Designing a nanobody against a bacterial ferredoxin-type protein

The target is a bacterial protein containing a 2Fe-2S ferredoxin-type domain. The site combines a largely hydrophobic helix face, an exposed strand and neighboring loops bearing arginines.

Target sequence: MITFKLNGKTVQGDGGEYILPVAQRNGVEIPTLCHHKVLEPAGMCRLCTVELFDGRRSRFVTSCNYPIWEGMEVKTDSARVRQGRKLIVEMLLARCPDVPVLKRLGTEYGVEEPCLSG

Starting nanobody: QVQLQESGGGSVQAGGSLTLSCAASGYTDIIDMSGWFRQAPGKENEGVAAILSSEDLTTYADSVKGRFTISRDNAKDTVYLRMNSLKPEDTAIYYCASFFFDKKQGVNELYWGQGTQVTVSS

Predicted complex (target, then binder):
Amino acid sequence: MITFKLNGKTVQGDGGEYILPVAQRNGVEIPTLCHHKVLEPAGMCRLCTVELFDGRRSRFVTSCNYPIWEGMEVKTDSARVRQGRKLIVEMLLARCPDVPVLKRLGTEYGVEEPCLSG
Amino acid sequence: QVQLQESGGGSVQAGGSLTLSCAASGYTDIIDMSGWFRQAPGKENEGVAAILSSEDLTTYADSVKGRFTISRDNAKDTVYLRMNSLKPEDTAIYYCASFFFDKKQGVNELYWGQGTQVTVSS
């Protein structure tokens, strides 16, 4: 059993689990499109990025494949996390402007228009 | 351990030009997506420009389109922002950000630079 902080709350998970499943069962929403058939190139799963403090510095890692460990501190919606997601959403909208989930994310993260395709 | 270092900031008169650099070091794998953000005093951080190198796709904020150019030199692992026709409203701290994929660990990671000040005088 591994104990760590998620958005300031103490949570628990099993060894070998990733951050994302633990966050989900604790009611913390982390956006992900890794399984979306239009958007699923292997390099595009970065929307689930979270901020991790490892005792020395902040890191920004994908929660869907980063394992939990004892005493980590995770923030799922910090300013730098949101800025990183904005970058991802801007580029995804430039590639696939008519995907409804991307339009909703664009509104959420303040992406103003899809005129960025070229 | 990846580090991003911005350089090229400074003070210029309106109408002048600056080129910002964002050099990456310590990485073991692919830089695929990079961007520049800026924050002026009392304003929210805004995206300025972004580049997706694998698809040769660039994007710009409307306020800088036609004046700024983002580019990348893969041989030097450096992303550039060439800023022409600078205006006082371009005054801000400029930050670079890059996403990296570490093939050995299978982990995606986002890195931020420390920021570089750009000041444009009337």

Numbering runs sequentially along each chain and follows no antibody scheme. All structures and binding effects here are computed, and none has been tested experimentally. Substitutions are always in the binder, and each mutant is compared with its parent, the best design so far.

Binder Gly35 grazes target Leu87, Glu55 and Glu109 form salt bridges with target Arg95 and Arg59, and Gly106 hydrogen-bonds to target Asn65. Which way does predicted affinity move with Gly35Val, Glu55Tyr, Gly106His and Glu109Tyr? Sharply downward. No reliable binding arrangement emerges, though removing both salt bridges may contribute.

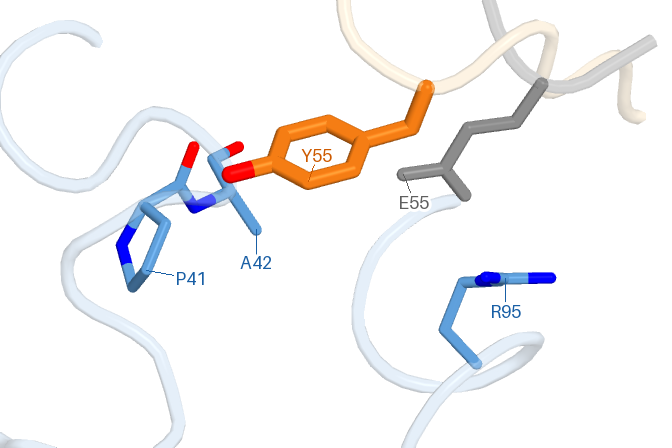
Glu55Tyr near target Ala42 and Arg95, with the old side chain gray, the new orange and target residues blue. Dashes in these pictures mark polar contacts in a single prediction; the discussion ignores those that don't recur across predictions.

Binder Ile51 brushes target Met91, while Leu110 rests against target Thr49 and Phe60. Would Ile51Ser and Leu110Phe make the binder better? Probably not; the prediction is worse. Its placement is uncertain, so contacts cannot explain why.

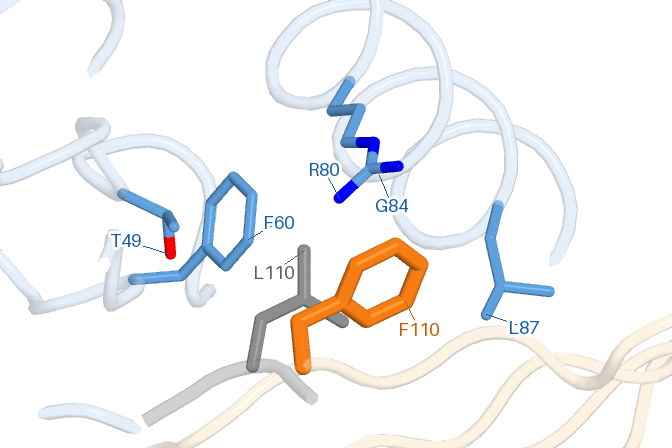
Leu110Phe near target Thr49 and Phe60.

Binder Gly35, Thr58 and Val107 lightly touch target Leu87, Leu116 and the Asn65–Tyr66 loop, respectively. Is the Gly35Arg, Thr58Ser and Val107Thr mutant a poorer binder? Yes, it is predicted to be far poorer. It finds no convincing fit; perhaps position 35 has little room for a side chain.

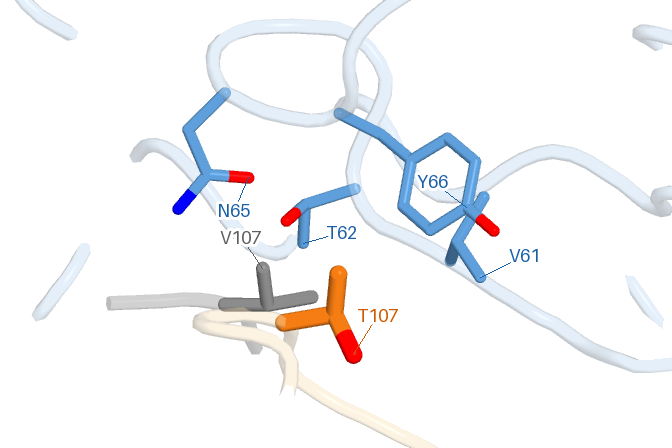
Val107Thr near target Asn65 and Tyr66.

Binder Met33 meets target Leu87, Ile88 and Met91 on the helix, and Asn108 meets target Arg46 and Thr62. After Met33Phe and Asn108Phe, how well is the nanobody expected to bind? About as well as before. Both rings keep those partners, suggesting that bulk is tolerated. The starting design remains the parent.

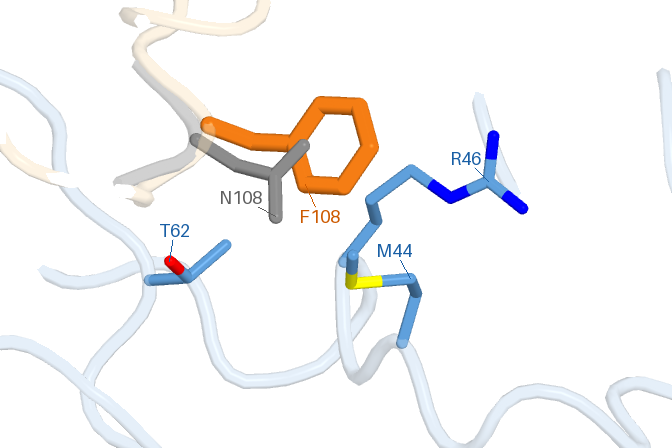
Asn108Phe near target Arg46 and Thr62.

Binder Met33 and Leu52 both lean on target Met91. Do Met33Leu and Leu52Glu reduce affinity? No, predicted affinity increases, and this becomes the parent. Leu33 keeps the helix contacts, while target Arg95 gains a salt bridge from Glu52 and a hydrogen bond from binder Ser54. Either leucine's fit or the added charge pairing could be responsible.

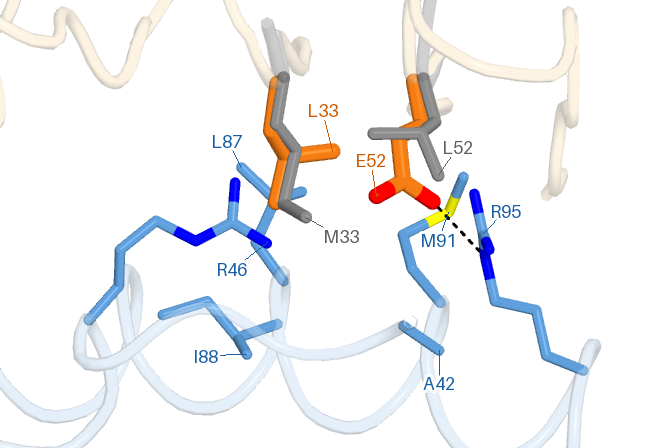
Met33Leu and Leu52Glu near target Leu87, Met91 and Arg95.

Binder Leu33 covers the helix, while Ser34 and Gly35 skim target Leu87. Where does modeled affinity go with Leu33Ser, Ser34Leu and Gly35Met? Downward. The binder shifts: Ser33 hydrogen-bonds to target Arg46, and Met35 reaches target Leu87 and Met91. These contacts apparently cannot replace a hydrophobic side chain at 33.

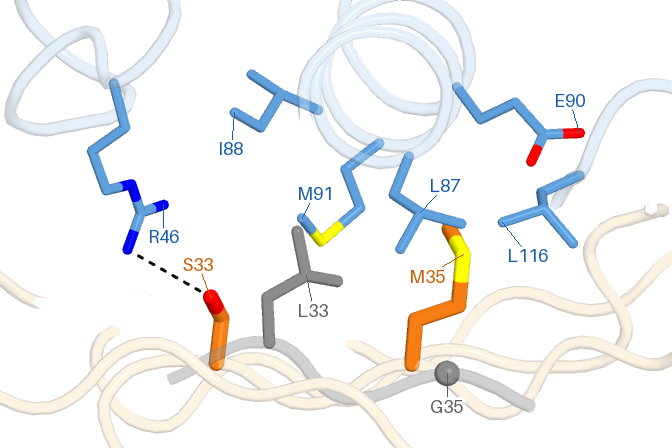
Leu33Ser and Gly35Met near target Arg46, Leu87 and Met91.

Binder Phe99 nestles against target Arg46, Gly84 and Ile88, and Asn108 touches target Arg46 and Thr62. Would Phe99Val and Asn108Leu help? Probably not; the prediction is far worse. No dependable complex forms in the model, possibly because valine cannot fill the ring's space.

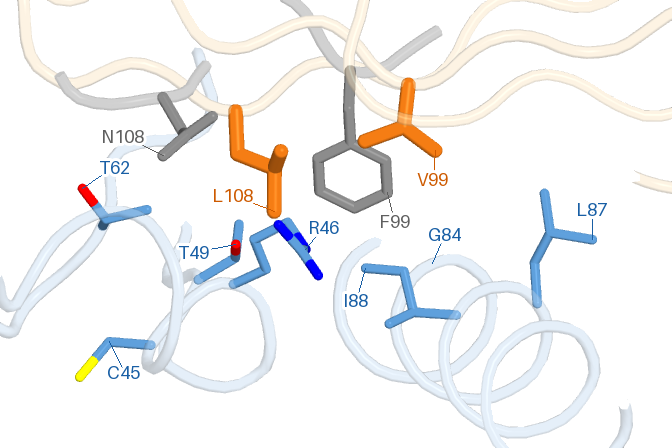
Phe99Val and Asn108Leu near target Arg46, Thr62 and Ile88.

Binder Gln105 has no steady partner, Val107 grazes target Thr62 and Asn65, and Asn108 pairs backbones with that threonine. Is the Gln105Arg, Val107Phe and Asn108Ser mutant a poorer binder? No, it is predicted to be better, and becomes the parent. Phe107 spreads over target Val61, Asn65 and Tyr66, and Ser108 adds a hydrogen bond to target Thr62. These gains plausibly outweigh placing Arg105 near the like charge of target Arg59.

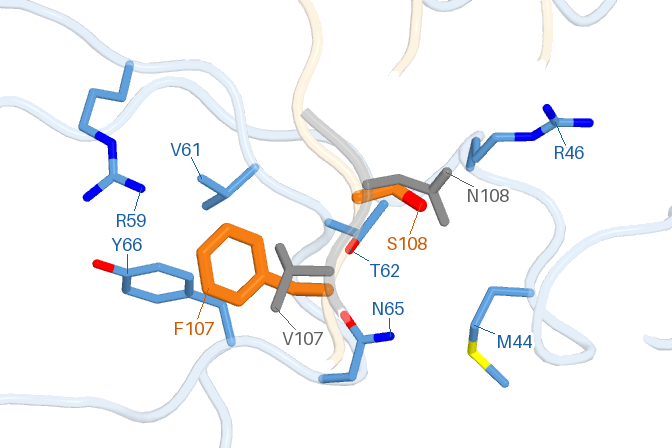
Val107Phe and Asn108Ser near target Thr62, Asn65 and Tyr66.

Binder Glu52 and Glu55 both pair with target Arg95, while Phe101 lacks a stable contact. After Glu52Arg, Glu55Asp and Phe101Arg, how well is the nanobody expected to bind? Less well than before. Both salt bridges vanish, and Arg52 and Arg101 approach target Arg95 and Arg46, respectively, suggesting repulsion.

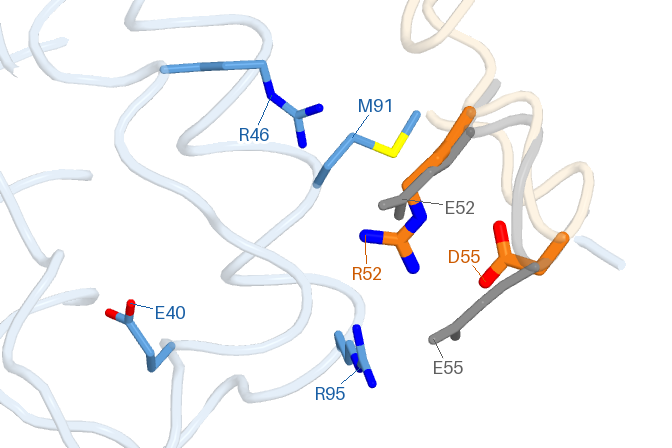
Glu52Arg and Glu55Asp near target Met91 and Arg95.

Binder Thr28, Ile31 and Asp102 make no lasting target contact. Do Thr28Asp, Ile31Leu and Asp102Asn reduce affinity? No, computed affinity seems steady, probably because the replacements also stay off the target. The parent is kept.

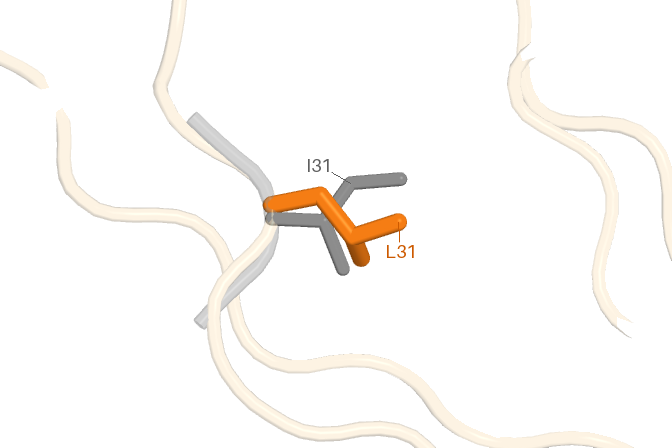
Ile31Leu, with no target residue close enough to draw.

Binder Ile31 and Phe101 are unengaged, Glu55 pairs with target Arg95, and Phe107 covers target Val61, Asn65 and Tyr66. Which way does predicted affinity move with Ile31Leu, Glu55Asp, Phe101Arg and Phe107Tyr? Upward, and all four carry forward. Tyr107 keeps the ring contacts and adds a hydrogen bond to target Arg59, Arg101 lies against target Met44, and Asp55 retains the salt bridge. Either new contact may help. Since Glu55Asp and Phe101Arg also accompanied Glu52Arg, that charge reversal is the likelier cause of the earlier loss.

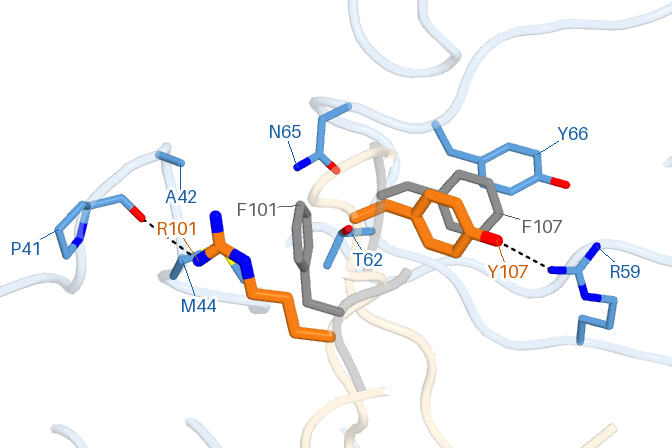
Phe101Arg and Phe107Tyr near target Met44, Arg59 and Tyr66.

Binder Ala50 skims the helix, while Arg101, Tyr107 and Ser108 engage target Met44, Arg59 and Thr62, respectively. Would Ala50Thr, Arg101Gly, Tyr107Leu and Ser108Lys improve the binder? Probably not; it looks worse in the model. Thr50 and Lys108 add packing, but the contacts with target Met44, Arg59 and Val61 from positions 101 and 107 disappear, which may cost more.

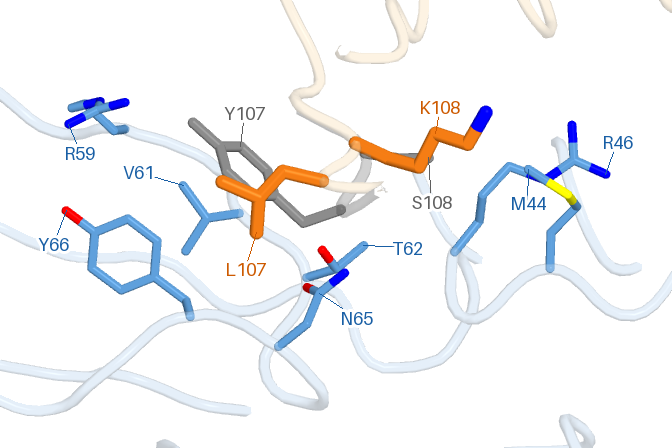
Tyr107Leu and Ser108Lys near target Arg46, Arg59 and Tyr66.

Binder Ser34 brushes target Leu87, Gly106 hydrogen-bonds to target Asn65, and Leu110 lies along target Phe60. Is the Ser34Arg, Gly106Leu and Leu110Val mutant a poorer binder? Yes, much poorer by prediction. It cannot be placed reliably, leaving the cause open.

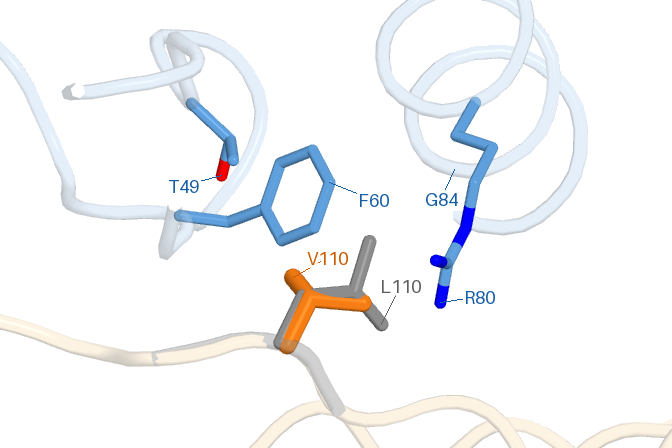
Leu110Val near target Thr49 and Phe60.

Binder Gly106 and Leu110 make backbone hydrogen bonds with target Asn65 and Phe60. After Gly106Val and Leu110Ala, how well is the nanobody expected to bind? Less well than the parent. Both bonds survive and Val106 adds packing, but Ala110 no longer rests against target Phe60. Leucine's side chain may therefore matter, as may glycine's flexibility.

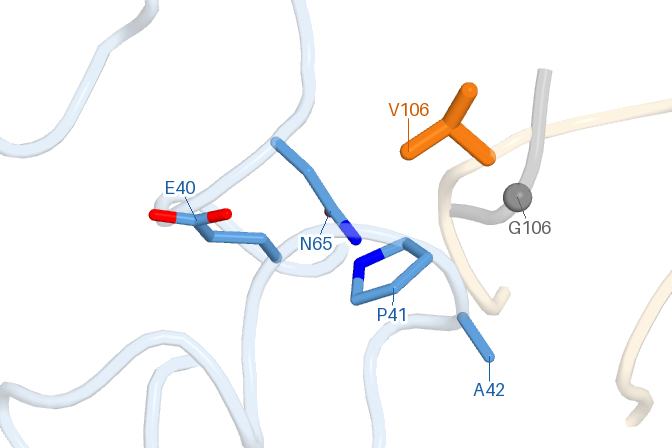
Gly106Val near target Ala42 and Asn65.

Binder Asp55 pairs with target Arg95, and Leu57 touches both that arginine and target Met91. Do Asp55Tyr and Leu57Tyr reduce affinity? Yes, predicted affinity falls. Both rings contact the arginine, but probably compensate poorly for the lost salt bridge and methionine contact.

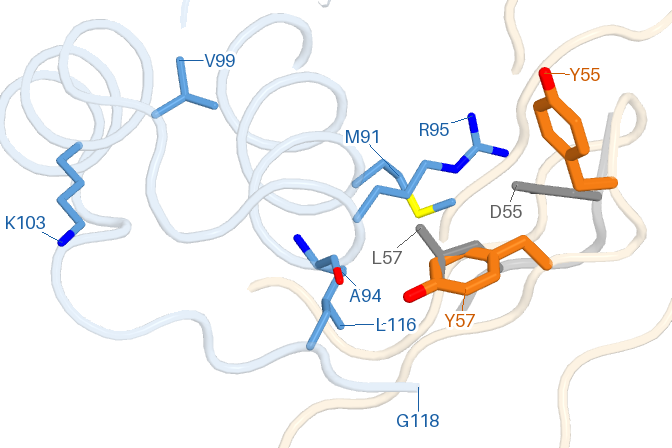
Asp55Tyr and Leu57Tyr near target Met91 and Arg95.

Binder Glu52 now bridges target Arg46 and Arg95, and Ser108 bonds to target Thr62. Where does computed affinity go with Glu52Leu and Ser108His? It stays about level, and the parent stands. Leu52 loses the bridges but still touches target Met91, while His108 reaches target Met44 and Arg46. The effects may cancel, or those bridges may be worth little.

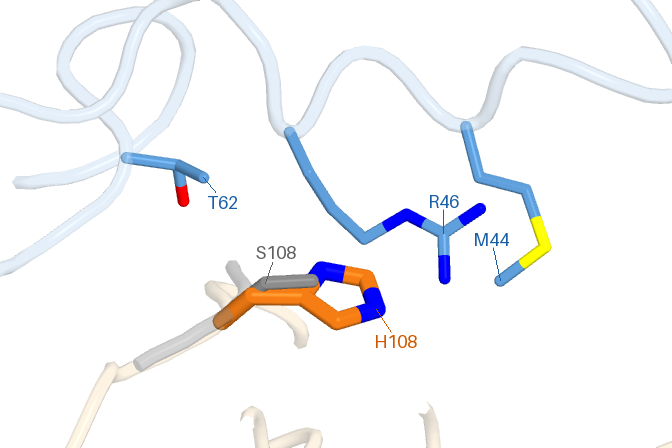
Ser108His near target Met44, Arg46 and Thr62.

Binder Ser34 grazes target Leu87, Thr59 touches target Met91, and Ser108 holds target Thr62. Would Ser34His, Thr59Ile and Ser108Tyr make a better binder? Probably not; the prediction is about the same, so none is kept. Ile59 adds contact with target Glu90 and Tyr108 with target Arg46, perhaps offset by contacts lost at binder Leu33, Phe99 and Arg101.

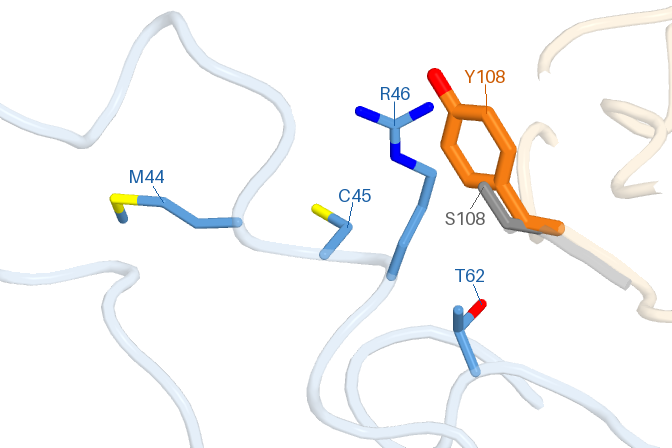
Ser108Tyr near target Arg46 and Thr62.

Binder Arg101 touches target Met44, Glu109 forms a salt bridge with target Arg59, and Tyr111 has no steady partner. Is the Arg101Trp, Glu109Ile and Tyr111Gln mutant a poorer binder? Yes, according to the model. Trp101 misses the methionine, and target Arg59 loses both its salt bridge and its bond to binder Tyr107. Either loss could explain the decline.

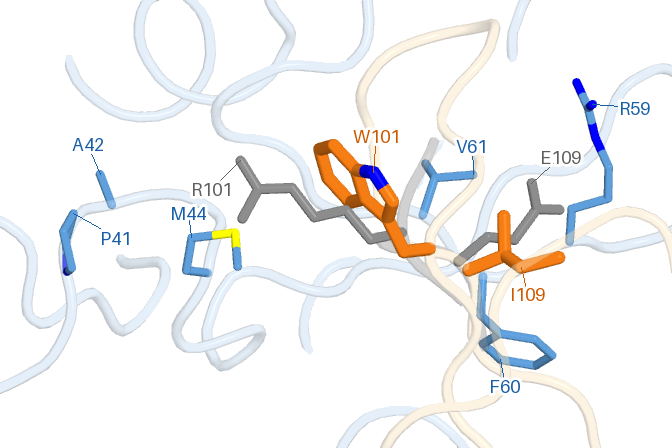
Arg101Trp and Glu109Ile near target Met44 and Arg59.

Binder Phe99 sits among target Arg46, Thr49, Leu87 and Ile88, whereas Ser34, Asp56 and Arg105 make little or no contact. After Ser34Trp, Asp56Tyr, Phe99Leu and Arg105Leu, how well is the nanobody expected to bind? Less well than before. Leu99 keeps only target Arg46, and binder Leu33, Leu57 and Leu110 also lose packing. The missing ring is a plausible cause, though it is not tested alone.

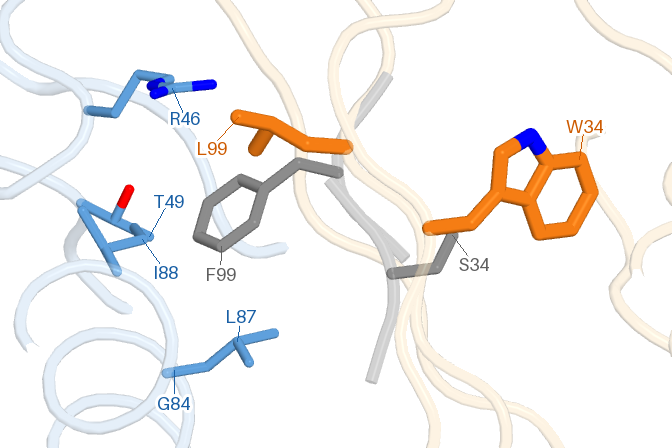
Ser34Trp and Phe99Leu near target Arg46, Leu87 and Ile88.

The best design overall carries Ile31Leu, Met33Leu, Leu52Glu, Glu55Asp, Phe101Arg, Gln105Arg, Val107Tyr and Asn108Ser. It is predicted to bind far better than the starting nanobody, with moderate confidence in the modeled interface.

Final sequence: QVQLQESGGGSVQAGGSLTLSCAASGYTDILDLSGWFRQAPGKENEGVAAIESSDDLTTYADSVKGRFTISRDNAKDTVYLRMNSLKPEDTAIYYCASFFRDKKRGYSELYWGQGTQVTVSS

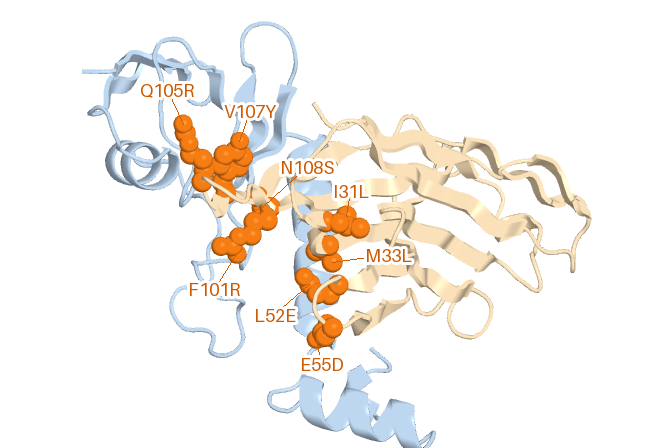
The final complex, with the target pale blue, the binder pale orange and side chains that differ from the start as orange spheres.

Because the substitutions come in groups, preferences at single positions are inferences. The predictions favor hydrophobic cover for target Leu87, Ile88 and Met91, supplied by binder Leu33, Phe37, Leu57 and an aromatic Phe99. Along the target strand, they favor backbone pairing from binder positions 108 and 110, with leucine at 110 against target Phe60. They also favor an aromatic ring at binder 107, where tyrosine can additionally hydrogen-bond to target Arg59.

Around this core, the favored designs place acids at binder 32, 55 and 109, facing target Arg46, Arg95 and Arg59, and the best sets binder Arg101 against target Met44. Binder position 52 accepts glutamate or leucine, and 108 tolerates side chains from serine to tyrosine. The predictions argue against arginine at 52, replacing the glycines at 35 and 106, shrinking Phe99 or Leu110, making 33 small and polar, and giving up the acids at 55 and 109.